# Mutating a minibinder against an Xcc1710-like domain

The site on this Xcc1710-like domain-containing protein from Xanthomonadales mixes nonpolar side chains on strands and helices with glutamates and arginines. A binder has to cover the former while accommodating both signs of charge. Changes in binding described here are predictions from computed structures, and nothing has been measured.

Target sequence: MQLMWQPDESPRAITGVDGQRVRMGATWQTRSFWVDARRTQPWTPARLEDIDESALSELLDAGPEVILLGTGPRARLLAPALQAGILRRGCGIECMDNAAAARTYNVLLGEGRAVLAAFLIDAD

Starting minibinder, 63 residues: SKERLRELMIRIIIIKVWERISLAEGPTDDFNLTWEEVMEEVKSRPRIREAAEKAIKEYLAAQ

In silico complex, binder last:
Amino acid sequence: MQLMWQPDESPRAITGVDGQRVRMGATWQTRSFWVDARRTQPWTPARLEDIDESALSELLDAGPEVILLGTGPRARLLAPALQAGILRRGCGIECMDNAAAARTYNVLLGEGRAVLAAFLIDAD
Amino acid sequence: SKERLRELMIRIIIIKVWERISLAEGPTDDFNLTWEEVMEEVKSRPRIREAAEKAIKEYLAAQ
């Protein structure tokens, strides 16, 4: 059974970042989404300021060891209180621009780590 | 465990430093790098290695 994707050939591997778009496999994503080894899901926040406890709880419920938060074309920081909440649940979090998050995700996914990447994409 | 998370965070820190220094000068389409490839460049370039060591020390001191 081919349930496990090879890290270098995974259809959920990130293959490009272009302005406000992130390419996963052969498909450009133009709205915020998150991805781990098992699935890809739409994600409601378009901007860092839109992230609330509910949006983060959705990511945490997927059970990652670490969340890589792509903050768009430039690196920005998530509010410290929100970061502290994630850390209290035993999950790591790092913020970076979308290209950095994509490369970090691919490196860690190739190592078999339970990593989740969430990408903010502001379609407007 | 705490040890496992700490190890993972250190790897992320190293990759972030590598990204900031090595790839900041120009766009790249290379998304297929491995941990070994990143570490080889980190070890071979003192600017990246020293920045990574500093960032790791700051992370560990804040624990």

The binder's first helix lies across target Val66, Leu68, Thr104, Val107 and Leu108, and the following loop reaches target Thr15 to Val17 and Arg103. Each variant carries two binder mutations and is compared with the parent, the best design up to that point.

## Ile15 to Trp and Thr34 to Trp

This variant is predicted to bind far worse and is dropped. Ile15, in the first helix, sits against target Thr104 and Val107, while loop residue Thr34 only grazes Val107. The variant has no reliable pose, so crowding by the large indole at position 15 is only a conjecture.

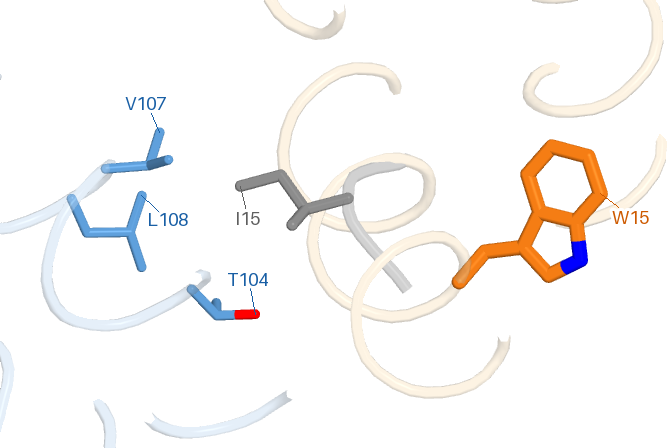
Ile15 to Trp, overlaid on the parent's pose near target Thr104, Val107 and Leu108, with the old side chain gray, the new one orange and target residues blue. Throughout, dashed lines are the polar contacts of just the one model drawn; the text follows the consensus of the predictions, so the two can differ.

## Leu23 to Glu and Phe31 to Tyr

Predicted binding is essentially unchanged, and the parent stays. Position 23, in the first helix, trades packing against target Arg103 for a salt bridge, but brings its charge near target Asp97. Tyr31 keeps the loop's ring contacts and adds a hydrogen bond to the target Val17 backbone. Gains and costs may cancel.

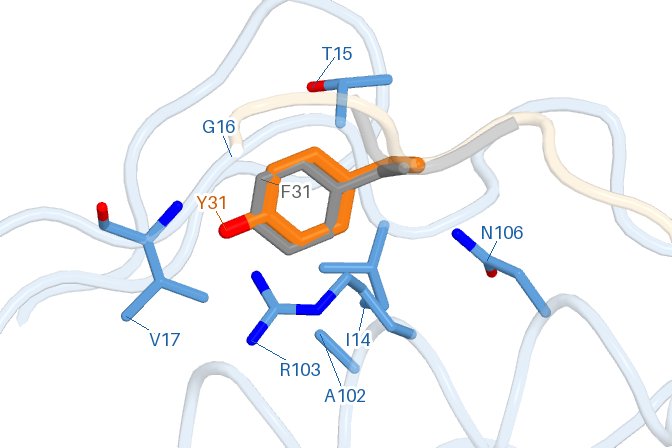
Phe31 to Tyr beside target Thr15, Gly16, Val17 and Arg103.

## Leu8 to Thr and Phe31 to Tyr

The pair is predicted to boost binding and becomes the parent. Leu8, in the first helix, lies against target Glu65, Val66, Leu108 and Arg113. Threonine retains most of that packing and hydrogen-bonds to Glu65 and Arg113, which plausibly suits this charged border. Tyr31 makes the same contacts as phenylalanine here. Neither mutation is tested alone.

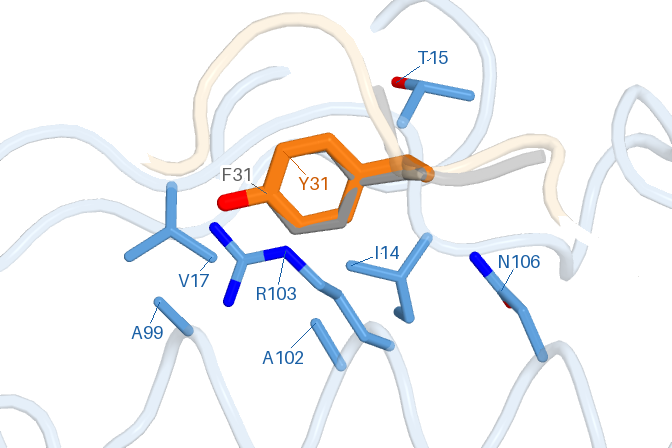
Phe31 to Tyr among target Thr15, Val17, Ala102 and Arg103.

## Glu19 to Ile and Tyr31 to Asp

This variant comes out behind in the prediction and is discarded. Ile19, in the first helix, still touches target Ala100 and Arg103 but forfeits the salt bridge to the arginine. Asp31 forms its own bridge to Arg103, at the expense of all the ring's packing and a backbone hydrogen bond to target Asn106. Either loss could contribute.

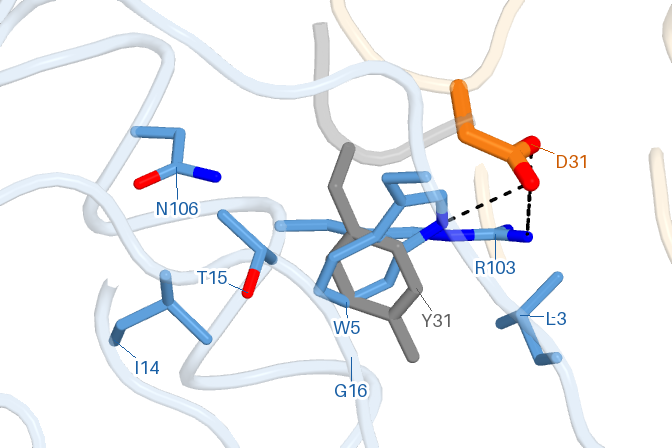
Tyr31 to Asp near target Thr15, Gly16, Arg103 and Asn106.

## Arg4 to Asn and Asn32 to His

These mutations are predicted to be tolerated, with no gain to carry forward. Asn4 replaces a salt bridge to target Glu65 with a hydrogen bond and removes a positive charge near target Arg113, perhaps an even trade. His32 reaches target Pro7 from a loop position that had no lasting contact.

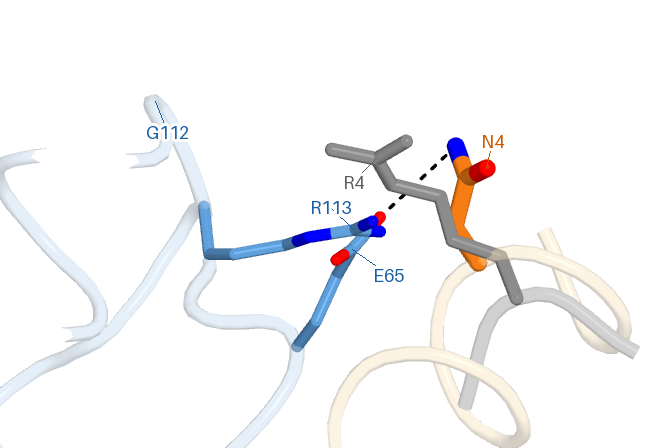
Arg4 to Asn near target Glu65, Gly112 and Arg113.

## Glu7 to Met and Tyr31 to Arg

The combination is predicted to be severely damaging and is rejected. Met7 cannot make the glutamate's salt bridge to target Arg113. Arg31 abandons the surface the ring covered and just brushes target Met4, possibly repelled by target Arg103. Two separate attachments are lost together.

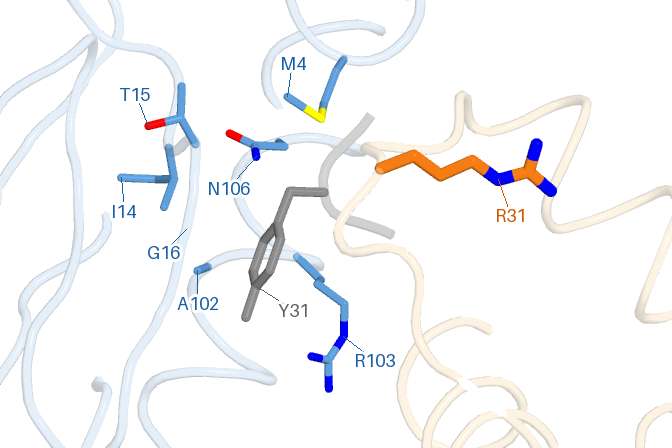
Tyr31 to Arg near target Met4, Thr15, Arg103 and Asn106.

## Ile15 to Ala and Leu33 to Arg

The variant is predicted to bind worse, so the parent stands. Ala15 hardly reaches target Thr104 and loses target Val107, probably leaving that surface poorly covered. In the loop, Arg33 skims Val107 just as leucine does, and its charge finds no partner.

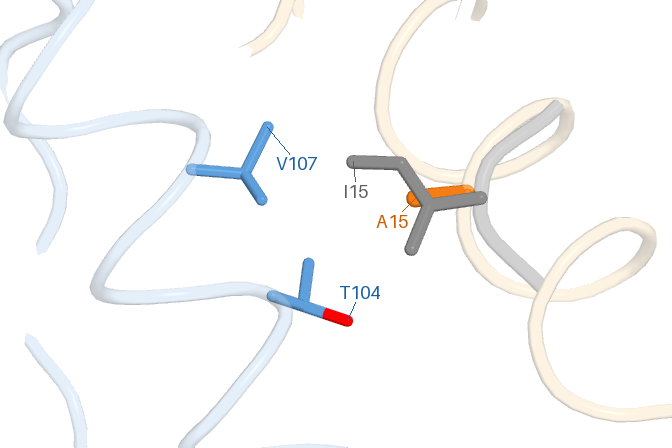
Ile15 to Ala opposite target Thr104 and Val107.

## Arg11 to Gln and Tyr31 to Asp

The prediction puts this variant level with the parent, which is retained. Gln11 gives up a salt bridge to target Glu111 but hydrogen-bonds to both Glu111 and Arg113, removing a like-charge pairing with the latter. Asp31 again loses the ring's contacts and only grazes target Trp5. Glutamine may compensate, but the contacts do not fully explain why this loss costs so little.

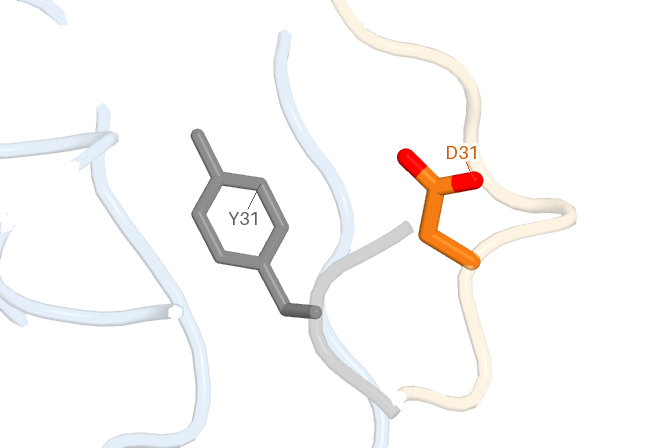
Tyr31 to Asp, with the parent overlaid on the new pose and no target residue close enough to draw.

## Glu19 to Gln and Leu33 to Ile

This pair is predicted to be advantageous and is adopted as the parent. Gln19 exchanges the salt bridge for hydrogen bonds to target Arg103, Thr104 and the Ala100 backbone, which an amide can serve as both donor and acceptor. Ile33 rests against target Arg103 and Val107, where leucine made only glancing contact with Val107. Both changes could contribute.

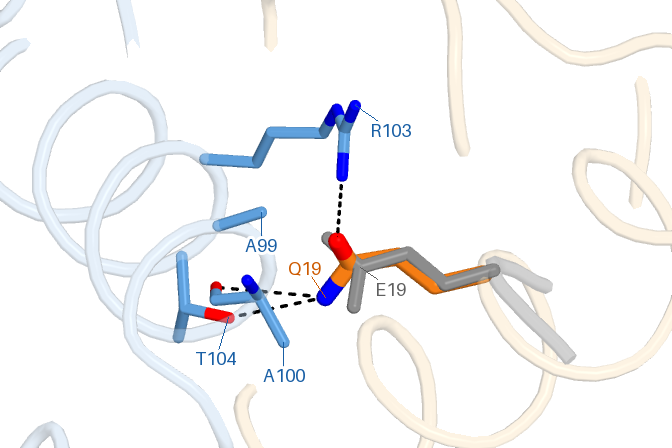
Glu19 to Gln among target Ala99, Ala100, Arg103 and Thr104.

## Thr8 to Asp and Gln19 to Asp

The aspartates are predicted to diminish binding and are not kept. Asp8 forms a salt bridge with target Arg113 but sits near the like charge of target Glu65. The shorter Asp19 bridges to target Arg103 while losing glutamine's packing and hydrogen-bond network. Salt bridges seem a poor substitute for these neutral contacts.

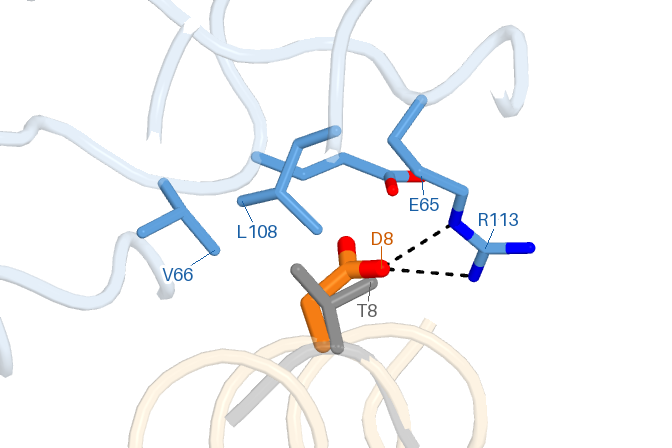
Thr8 to Asp near target Glu65, Val66, Leu108 and Arg113.

## Asn32 to Gly and Ile56 to Val

Binding is predicted to weaken, and the variant is dropped. Neither the loop position nor position 56, in the third helix, touches the target consistently before or after mutation, so their contacts offer no explanation. A more flexible loop or altered packing within the binder is possible.

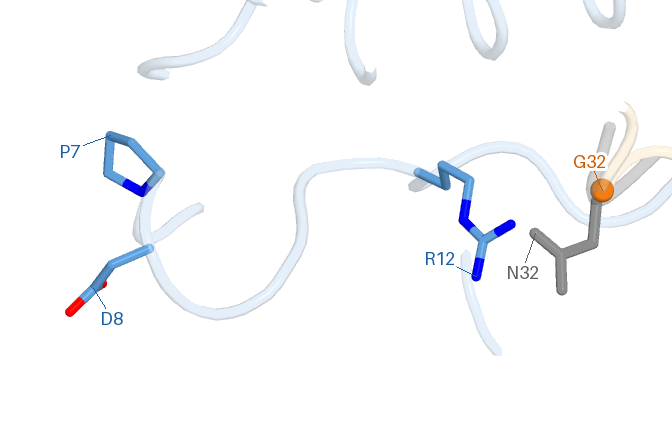
Asn32 to Gly with target Pro7, Asp8 and Arg12.

## Met9 to Phe and Glu36 to Tyr

No appreciable change is predicted, and the parent remains. Phe9 moves its contacts from target Val66 and Glu94 to Gly92 and Ile93, apparently exchanging one patch for another. Tyr36, in the second helix, removes a negative charge near target Glu111 but gains no stable contact.

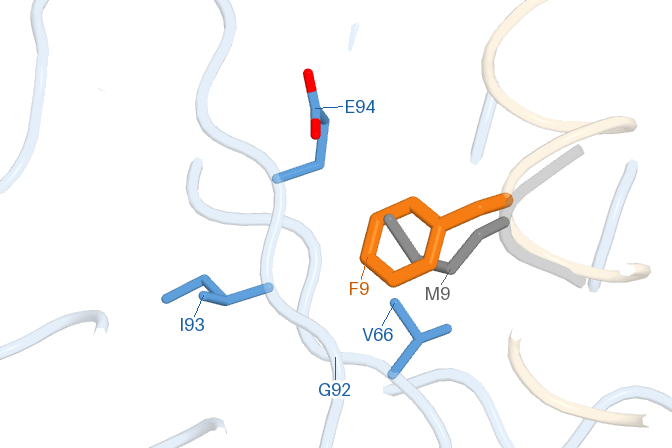
Met9 to Phe beside target Val66, Gly92, Ile93 and Glu94.

## Thr8 to His and Leu23 to Ser

Both mutations together are predicted to be tolerated, without displacing the parent. His8 preserves the hydrogen bonds to target Glu65 and Arg113, suggesting that this position accepts polar side chains of different sizes. Ser23 loses leucine's contact with target Arg103 at no evident net cost.

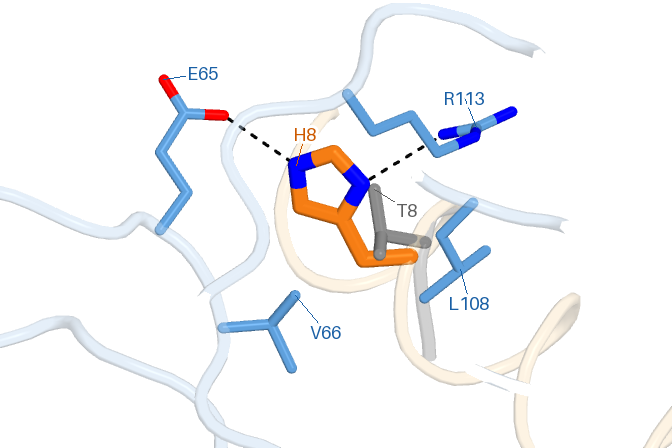
Thr8 to His near target Glu65, Val66, Leu108 and Arg113.

## Lys16 to Gln and Tyr31 to Phe

The variant is predicted to bind about as well as the parent, which stays. Gln16, in the first helix, still lies against target Met96 but lacks lysine's salt bridge to target Glu94. Phe31 reproduces tyrosine's contacts, so the hydroxyl appears dispensable.

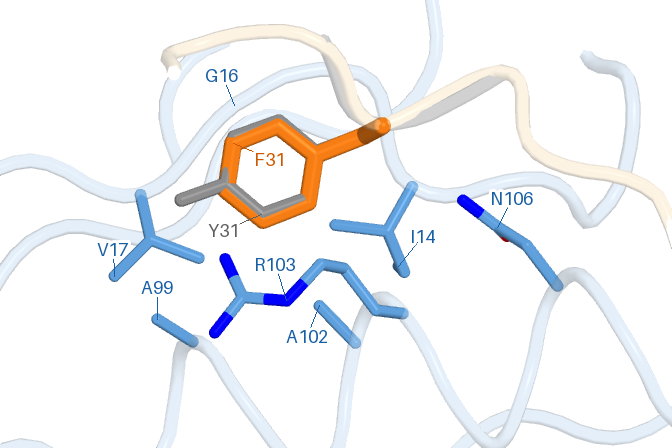
Tyr31 to Phe among target Gly16, Val17, Ala102 and Arg103.

## Thr28 to Trp and Tyr31 to Ser

These loop mutations come out behind in the prediction and are discarded. Trp28 leans on target Gly16 and Arg103 but loses the backbone hydrogen bond to Arg103. Ser31 keeps only a faint contact with target Asn106, and binder Ile33 also loses its packing. The new ring apparently cannot replace the one removed.

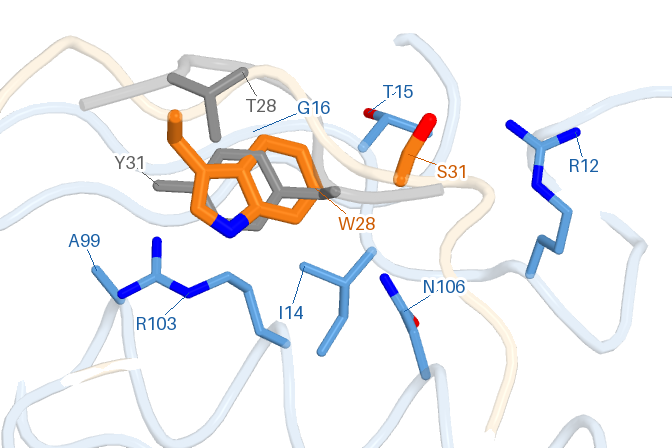
Thr28 to Trp and Tyr31 to Ser near target Thr15, Gly16, Arg103 and Asn106.

## Leu5 to Asn and Met9 to Ile

This pair is predicted to diminish binding, leaving the parent in place. Asn5 still touches target Glu65 and hydrogen-bonds to the target backbone at Glu65 and Gly90. Ile9 barely reaches target Val66 and Glu94, which methionine packs against. Its shorter, branched side chain may be the problem, though it is not tested alone.

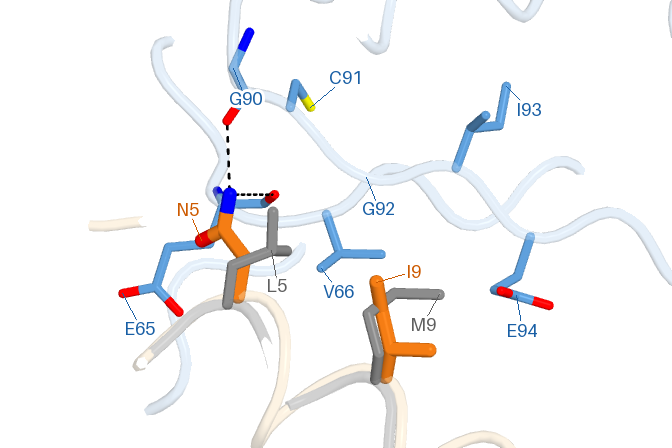
Leu5 to Asn and Met9 to Ile near target Glu65, Val66, Gly90 and Glu94.

## Lys16 to Met and Tyr31 to Phe

Predicted binding holds steady, and the parent is unchanged. Met16 lies against target Glu94 and Met96, replacing the salt bridge with packing, while Phe31 again matches tyrosine's contacts. Both replacements of Lys16 retain the Met96 contact, which suggests that its charge is optional.

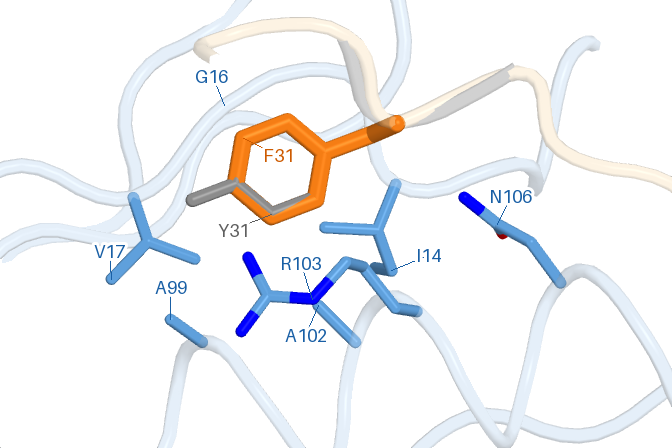
Tyr31 to Phe beside target Val17, Ala99, Arg103 and Asn106.

## Leu5 to Lys and Glu7 to Asp

The variant is predicted to be neutral and is not adopted. Lys5 loses leucine's packing and backbone hydrogen bond to target Glu65, and only skims the nearby surface. Asp7 preserves the salt bridge to target Arg113, so either acid seems adequate there.

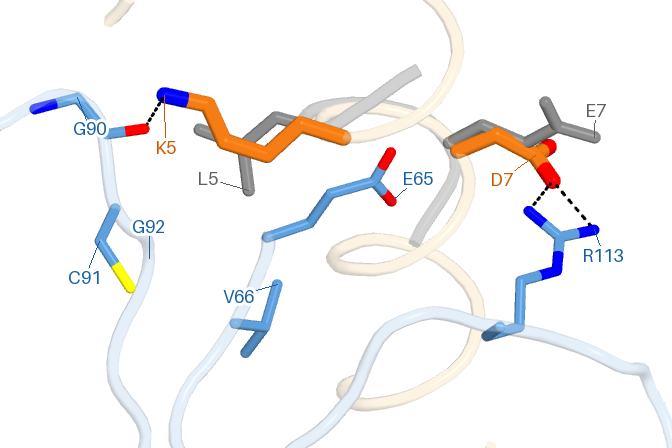
Leu5 to Lys and Glu7 to Asp near target Glu65, Gly90 and Arg113.

## Final design and site preferences

The best design combines Leu8 to Thr, Glu19 to Gln, Phe31 to Tyr and Leu33 to Ile. It is predicted to bind far better than the starting design, with a confidently modelled interface.

Final sequence: SKERLRETMIRIIIIKVWQRISLAEGPTDDYNITWEEVMEEVKSRPRIREAAEKAIKEYLAAQ

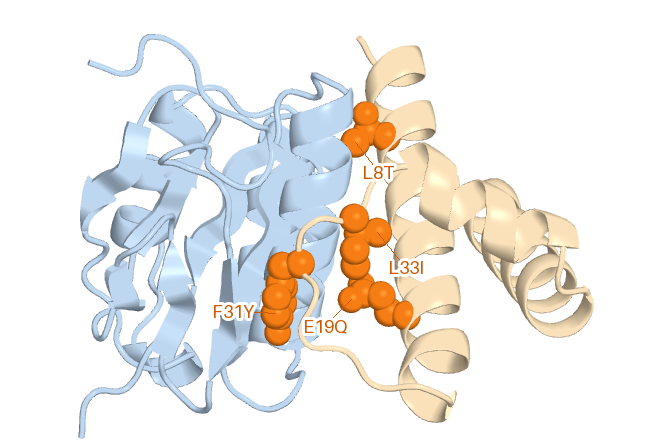
The final complex, with the target pale blue, the binder pale orange and the mutated side chains as orange spheres.

Because mutations come in pairs, preferences at single positions are inferences. The predictions favor a nonpolar center, with binder Ile15 against target Thr104, Val107 and Leu108, and Met9 or Phe9 against the target's strands. Binder Ile12 and Trp35 also pack on the target but are never varied. In the loop, the predictions favor Ile33 and an aromatic residue at 31, either tyrosine or phenylalanine, although one variant with Asp31 holds level.

Around this center, the predictions favor neutral hydrogen-bonding side chains: threonine or histidine at binder position 8, between target Glu65 and Arg113, and glutamine at 19, beside target Arg103 and Thr104. An acid at 7 suits target Arg113, while binder positions 4, 16, 23 and 36 appear permissive. The predictions argue against a much larger or smaller residue at 15, paired aspartates at 8 and 19, and, in most combinations, removing the ring at 31.